# Design review: a minibinder for an ASCH domain-containing protein

The target was an ASCH domain-containing protein from Betaproteobacteria.

Target sequence: MKAISIWQPHASLLLLGAKPFETRSWPVPKALIGQRVAIHAAKADGDLFEIGQYVLDRMSGSQLDEQMEAYVSAILGAGFRNCREMPRGCILGSVILSESLAAESAENHHGFGDFRPGRFAWRVADSMVLADPIPFRGMQGFFDVPDDLLNDAA

Starting binder sequence: SEAEEVKKKATDTFNEIMELRANPGSEDYDERMAALKKKHRDLFREFLTLVGSPEAKLLKRLFFGEDN

The predicted pose of the binder on its target:
């Protein structure tokens, strides 16, 4: 099975369904469209500047929009007290990469990601979250992981 | 307002990050990117502090692990 590394909180938000697209400077490889891939949370602390700027742009006075409240509720509902408590350097679960879009054609993305022209939005579907994250070293791009890693191997 | 001035500074920093990100071969890229991201994070925190609403406090907890 192929895997890809994503910085937190994006990796967890993607698996929880709050973030509908992963954004990259390259499209999903044709062979992986419609295929299940593992989601690896990158070891480095994810930079929250994109979500932070999204919040800045969408706070009207002291109020959040409903979609941002859904993101906050998803993180807190998963039991994290803050973004720094999210697991890193591990496999979190898997998704189906259902399509690759030009980023400017993606709708309902809620600003989580980089959707500037020339980039790509990877729609995900059918998320499966592991009961326990599995420590694993990430690599650049798509990398191989054993298929049985994502089974509850007990 | 003071909050709006901080928001503008944060947005300017975000635009600098996006411009640098478009030039990944730039000299000292990792160091410059880290400095800009830190600046943006600090300005975002300051903005939430200045707003001070229940929603801003919730976001401060989520992003920075801060209470009240």

Every structure and binding verdict here came from computation, not measurement.

## 1. F44V, E55I, G65K

In the starting binder, F44 on helix 2 lay against target G52, V55 and L56. E55 on helix 3 touched target L64, and G65 in the tail grazed target N82. The mutant was predicted to engage the target more strongly and became the template, the design on which further mutations were made.

V44 kept target G52 and L56, I55 met target S62 and L64, and K65 brushed target N82 and R84. Isoleucine plausibly suited a leucine neighbour better than charged glutamate had, but no mutation could be credited alone.

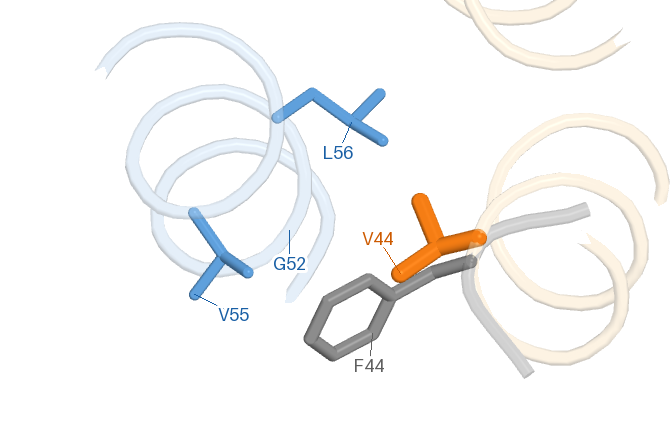
F44V beside target G52, V55 and L56, with the old side chain gray, the new one orange and target residues blue. The close-ups each come from a single predicted structure, whose polar contacts are dashed; the text goes by what most predictions agree on, which may be fewer bonds.

## 2. L59W

Binder L59 on helix 3 sat among target M59, L64 and M68. The computed verdict on L59W was a large loss, and leucine stayed.

Tryptophan kept target M68 but traded M59 and L64 for V55, Y71 and V72. Its rigid rings were probably too bulky to sit where leucine had, despite the hydrophobic surroundings.

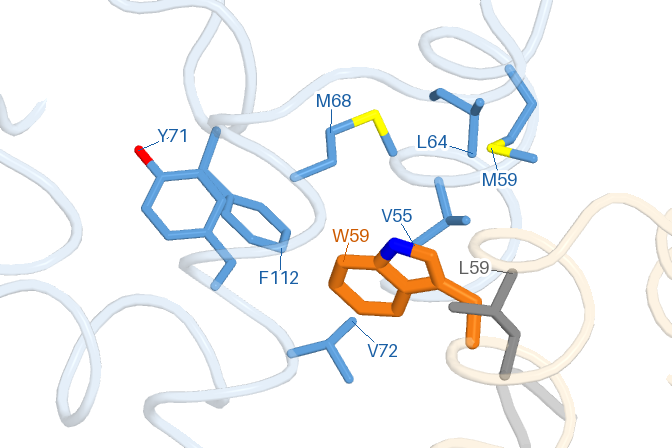
L59W among target V55, M59, L64, M68, Y71 and V72.

## 3. H40N

Binder H40 on helix 2 touched target F49, G52 and Q53, hydrogen bonding to the last. After H40N, the binder was predicted to hold the target more tightly, and this mutant became the template.

N40 only grazed target F49, while binder T11 settled against target Q53. Since giving up a hydrogen bond came with a gain, histidine may have crowded this spot.

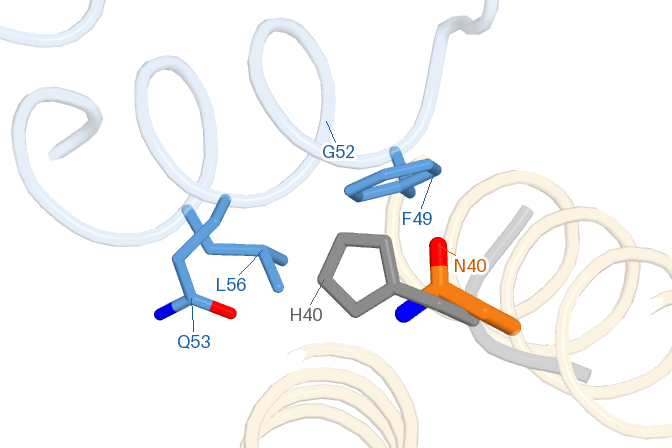
H40N with target F49, G52, Q53 and L56.

## 4. M18R, L59A, N68D

Binder M18 on helix 1 and N68 at the tail's end lightly touched target R116 and R84, respectively. L59 now rested on target V55, L64 and M68. This mutant's modelled engagement was far weaker than the template's, and it was dropped.

No reliable bound arrangement emerged. Alanine may have left a hydrophobic gap, and R18 may have repelled target R116, but the effects could not be separated.

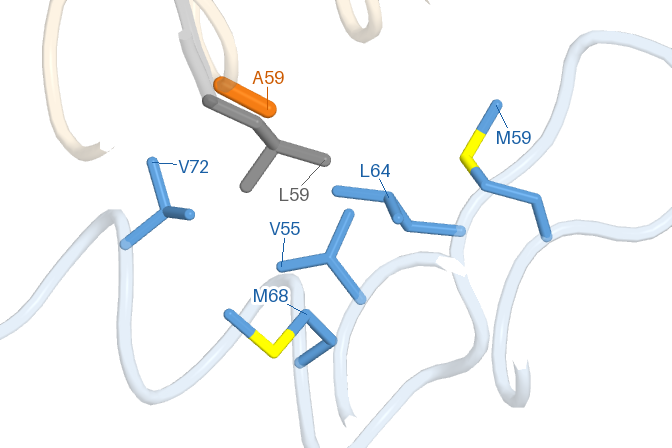
L59A with target V55, M59, L64, M68 and V72.

## 5. F14Q, L58I, F63M

Binder F14 on helix 1 covered target F49, E50 and Q53. On helix 3, L58 skimmed target V72 and L76, while F63 nestled among target I51, I75, C83 and F112. The predicted verdict was a heavy loss, leaving the template unchanged.

The mutant could not be placed with confidence. Removing two aromatic rings from separate patches was a plausible cause, though L58I could have contributed.

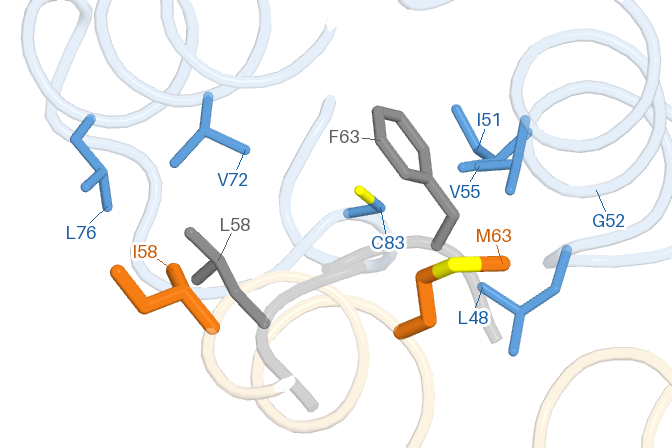
F63M and L58I near target I51, V55, V72, L76 and C83.

## 6. I55F

Binder I55 leaned on target L64. With phenylalanine there, the binder's expected hold was far looser than the template's, so isoleucine remained.

F55 spread across target M59, L64, M68, E69 and V72, while binder F63 lost target F112. The ring may have wedged helix 3 out of its preferred seat, outweighing its broader contact.

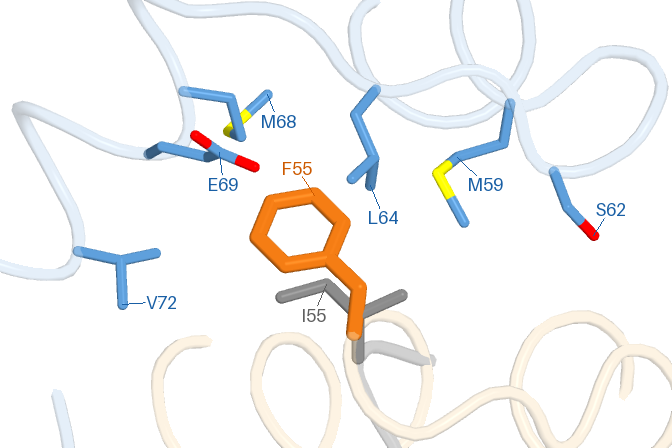
I55F with target M59, L64, M68, E69 and V72.

## 7. F14I

The ring of binder F14 lay across target F49, E50 and Q53. The F14I mutant was computed to engage the target far less strongly than the template and was discarded.

I14 kept target F49 and Q53 but not E50. Binder T11 also lost its hydrogen bond to target Q53, and binder R21 its salt bridge to target E50. The flat ring probably positioned helix 1 for these polar contacts in a way that a shorter, branched side chain could not.

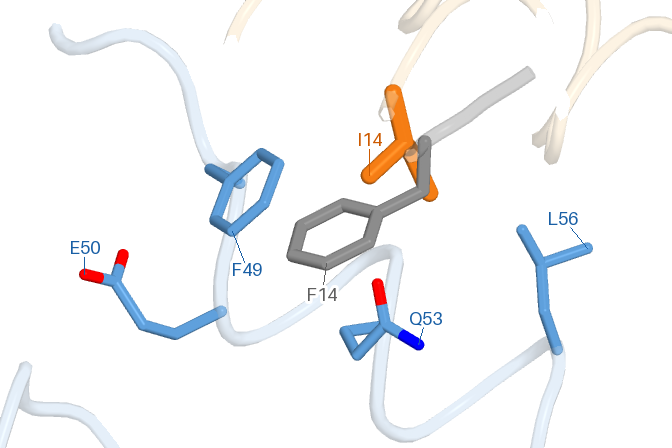
F14I beside target F49, E50, Q53 and L56.

## 8. I17F

Binder I17 on helix 1 touched target F49. The modelled verdict on I17F was a loss, and the template stood.

F17 still met target F49, but binder F14 lost target E50, and the salt bridge from binder K37 to target D47 disappeared. Fitting another ring here probably displaced its neighbours.

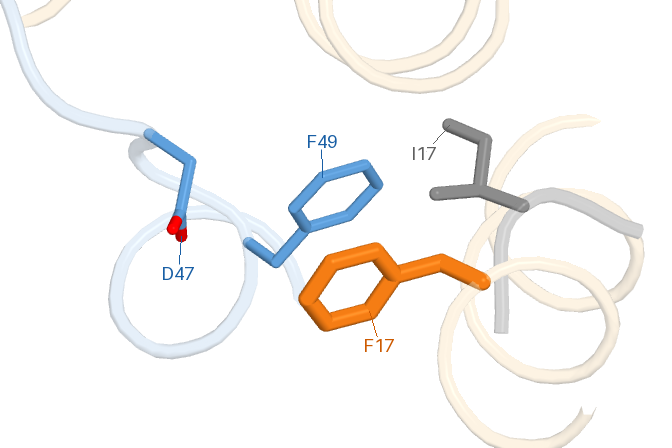
I17F next to target D47 and F49.

## 9. L58W, F64L, D67W

Binder L58 grazed target V72 and L76. In the tail, F64 rested on target I51 and G52, and D67 formed a salt bridge with target R84. After these mutations, the predicted hold was much looser than the template's, and none was kept.

The binder's position was too uncertain to read contacts from. Added bulk at 58, the missing ring at 64 and the lost charge at 67 were all possible causes.

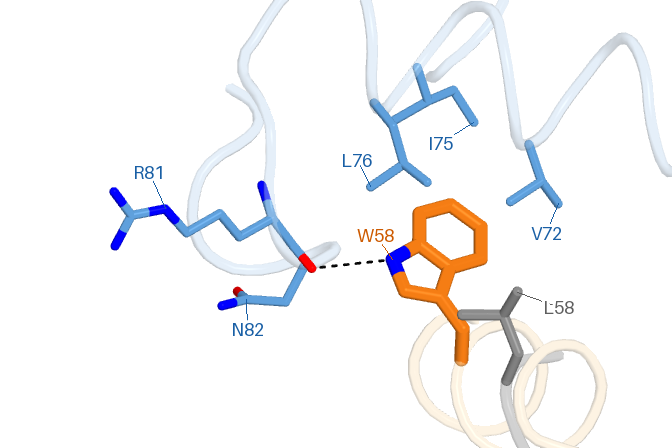
L58W near target V72, I75, L76, R81 and N82.

## 10. I17L, K65H, D67I

Binder I17 contacted target F49, K65 brushed target N82 and R84, and D67 paired with that same arginine. The mutant was predicted to engage the target about as strongly as the template, which was retained.

L17 kept target F49, H65 lay against target R84, and I67 found no lasting partner. The tail's salt bridge therefore seemed dispensable, unless the other mutations offset its loss.

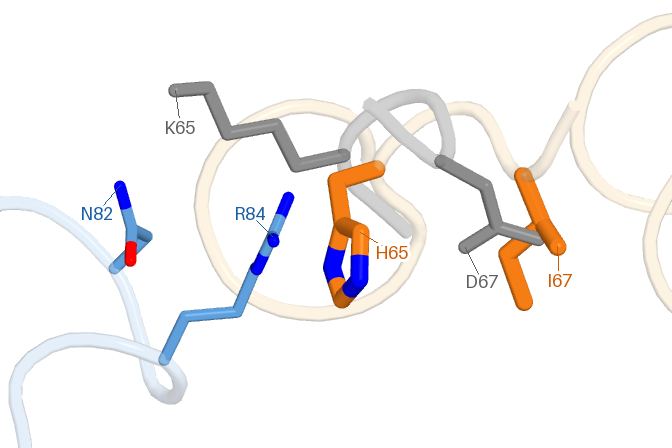
K65H and D67I with target N82 and R84.

## 11. F64M

Binder F64 covered target I51 and G52. For F64M, the computed verdict was a large loss, and phenylalanine stayed.

M64 made only glancing contact with target G52. Glycine leaves its backbone open to a flat ring, and flexible methionine probably could not cover that surface as well.

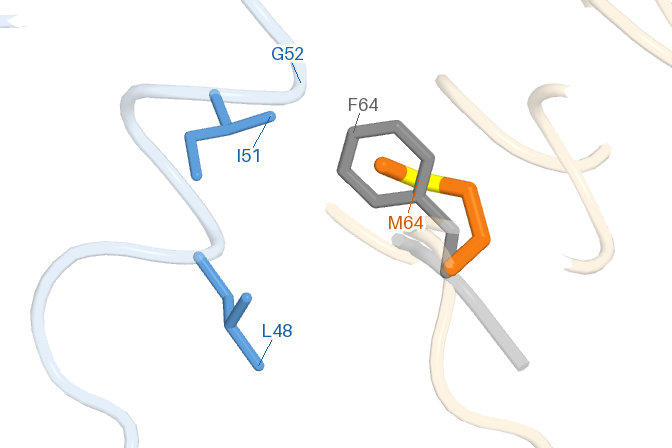
F64M beside target L48, I51 and G52.

## 12. L58K

Binder L58 sat at the edge of target V72 and L76. After L58K, the binder was expected to hold on more loosely than the template, and the mutation was set aside.

K58 only skimmed target V72, and binder R61 lost its hydrogen bond to the backbone of target R81. A charge probably suited this hydrophobic rim poorly, however lightly leucine had touched it.

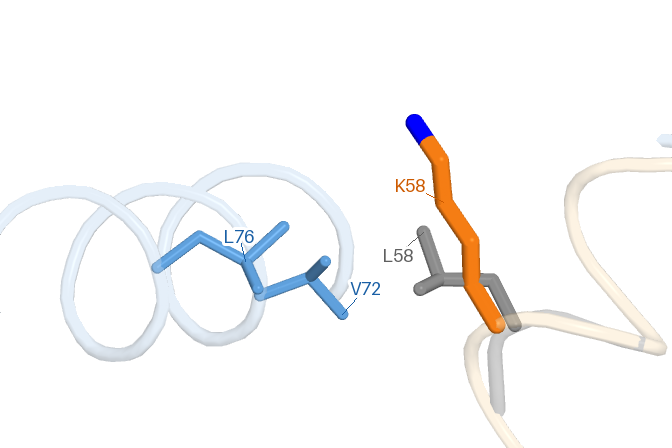
L58K with target V72 and L76.

## 13. F47L, I55V, L62I

Binder F47 on helix 2 touched target L56 and M59, and I55 touched target L64. L62 on helix 3 met target V72 and shared a backbone hydrogen bond with target C83. The mutant's predicted engagement fell far below the template's, and it went no further.

No dependable complex was obtained. Branching close to the backbone at 62 may have disturbed the hydrogen bond, while the two smaller side chains may have thinned the packing.

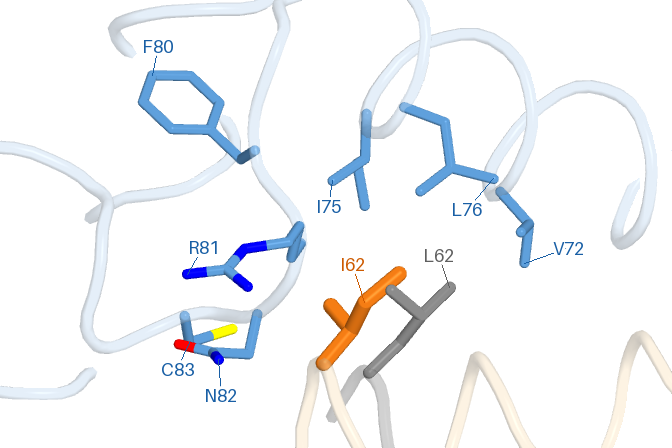
L62I among target V72, I75, L76, N82 and C83.

## 14. R41A, F47Y

On helix 2, binder R41 sat near the like charge of target R84, and F47 lay on target L56 and M59. The modelled verdict was a gain, and this mutant became the template.

A41 grazed target L48, Y47 kept only target L56, and binder F64 extended onto target L48 and V55. Removing arginine plausibly relieved repulsion and made room for F64, although tyrosine's share was not isolated.

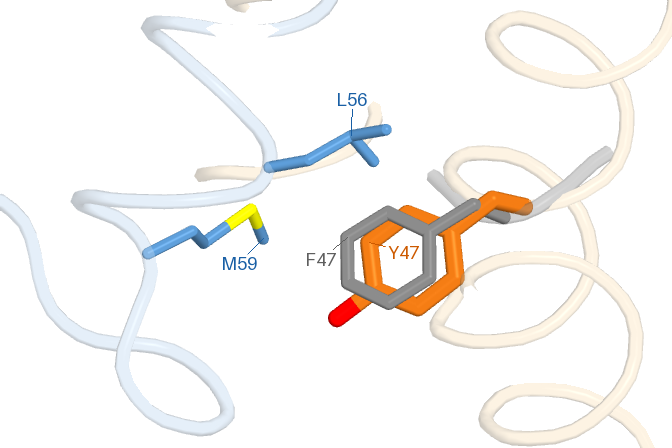
F47Y beside target L56 and M59.

## 15. N40H

Binder N40 now rested against target F49. After reversion to histidine, the binder's computed hold was looser than the template's, so asparagine remained.

H40 regained target G52 and its hydrogen bond to target Q53, but binder T11 lost its packing against Q53, F63 lost target P9, and F64 lost target L48. This supported the crowding inferred from mutant 3.

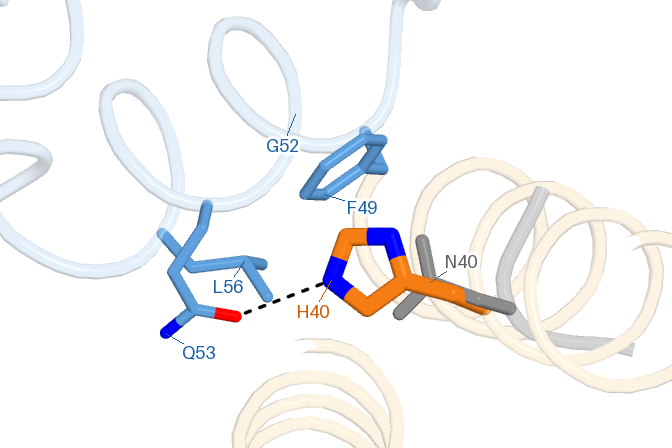
N40H with target F49, G52, Q53 and L56.

## 16. V6T, R21K, V44F

On helix 1, binder V6 had no stable target contact, while R21 formed salt bridges with target E50 and D114. Binder V44 touched target G52. The mutant was predicted to engage the target far less strongly than the template and was not adopted.

T6 stayed off the interface, K21 merely brushed target F49 and E50, and F44 reached target L48, G52, V55 and L56. Lysine probably could not span two acids as arginine's broad tip had. The restored ring may also have shifted helix 3, where L59, R61 and F63 lost contacts.

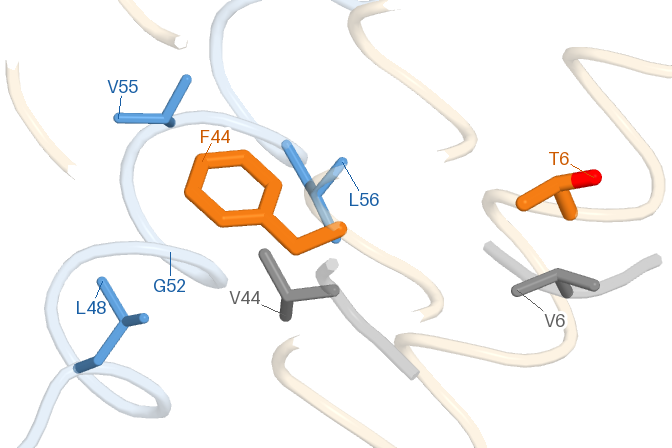
V44F and V6T with target L48, G52, V55 and L56.

## What this target wants from a binder

The best design was mutant 14, carrying H40N, R41A, F44V, F47Y, E55I and G65K. It was predicted to bind far better than the starting design, with a confidently modelled interface.

Final binder sequence: SEAEEVKKKATDTFNEIMELRANPGSEDYDERMAALKKKNADLVREYLTLVGSPIAKLLKRLFFKEDN

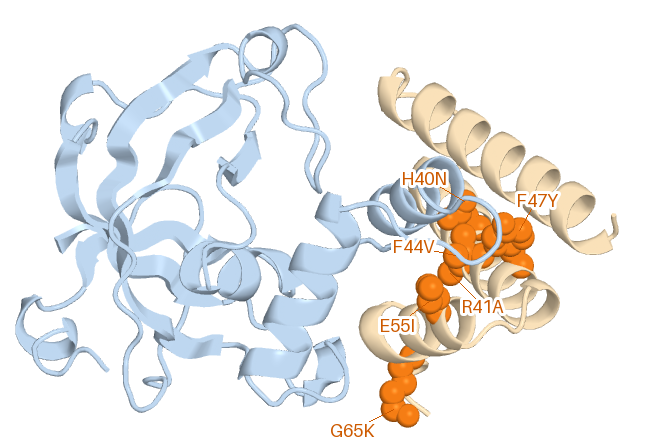
The final complex, with the target pale blue, the binder pale orange and side chains that differ from the start as orange spheres.

The predictions favored aromatic rings at binder position 14, over target F49, E50 and Q53, and at 64, over target I51 and G52. Binder F63 filled a hydrophobic pocket, L62 bonded to the backbone of target C83, and R21 bridged target E50 and D114. These three looked worth keeping, though each was changed only in combination.

Elsewhere on the binder, the predictions favored medium aliphatic side chains at 17, 55, 58 and 59, and asparagine over histidine at 40. Small, uncharged residues at 41 and 44 accompanied predicted gains but were never tested alone.

The changes to avoid were aromatic bulk at 17, 55 or 59, lysine at 58, and loss of the ring at 14 or 64. Larger side chains repeatedly touched more of the target while weakening predicted binding, suggesting that fit mattered more than reach.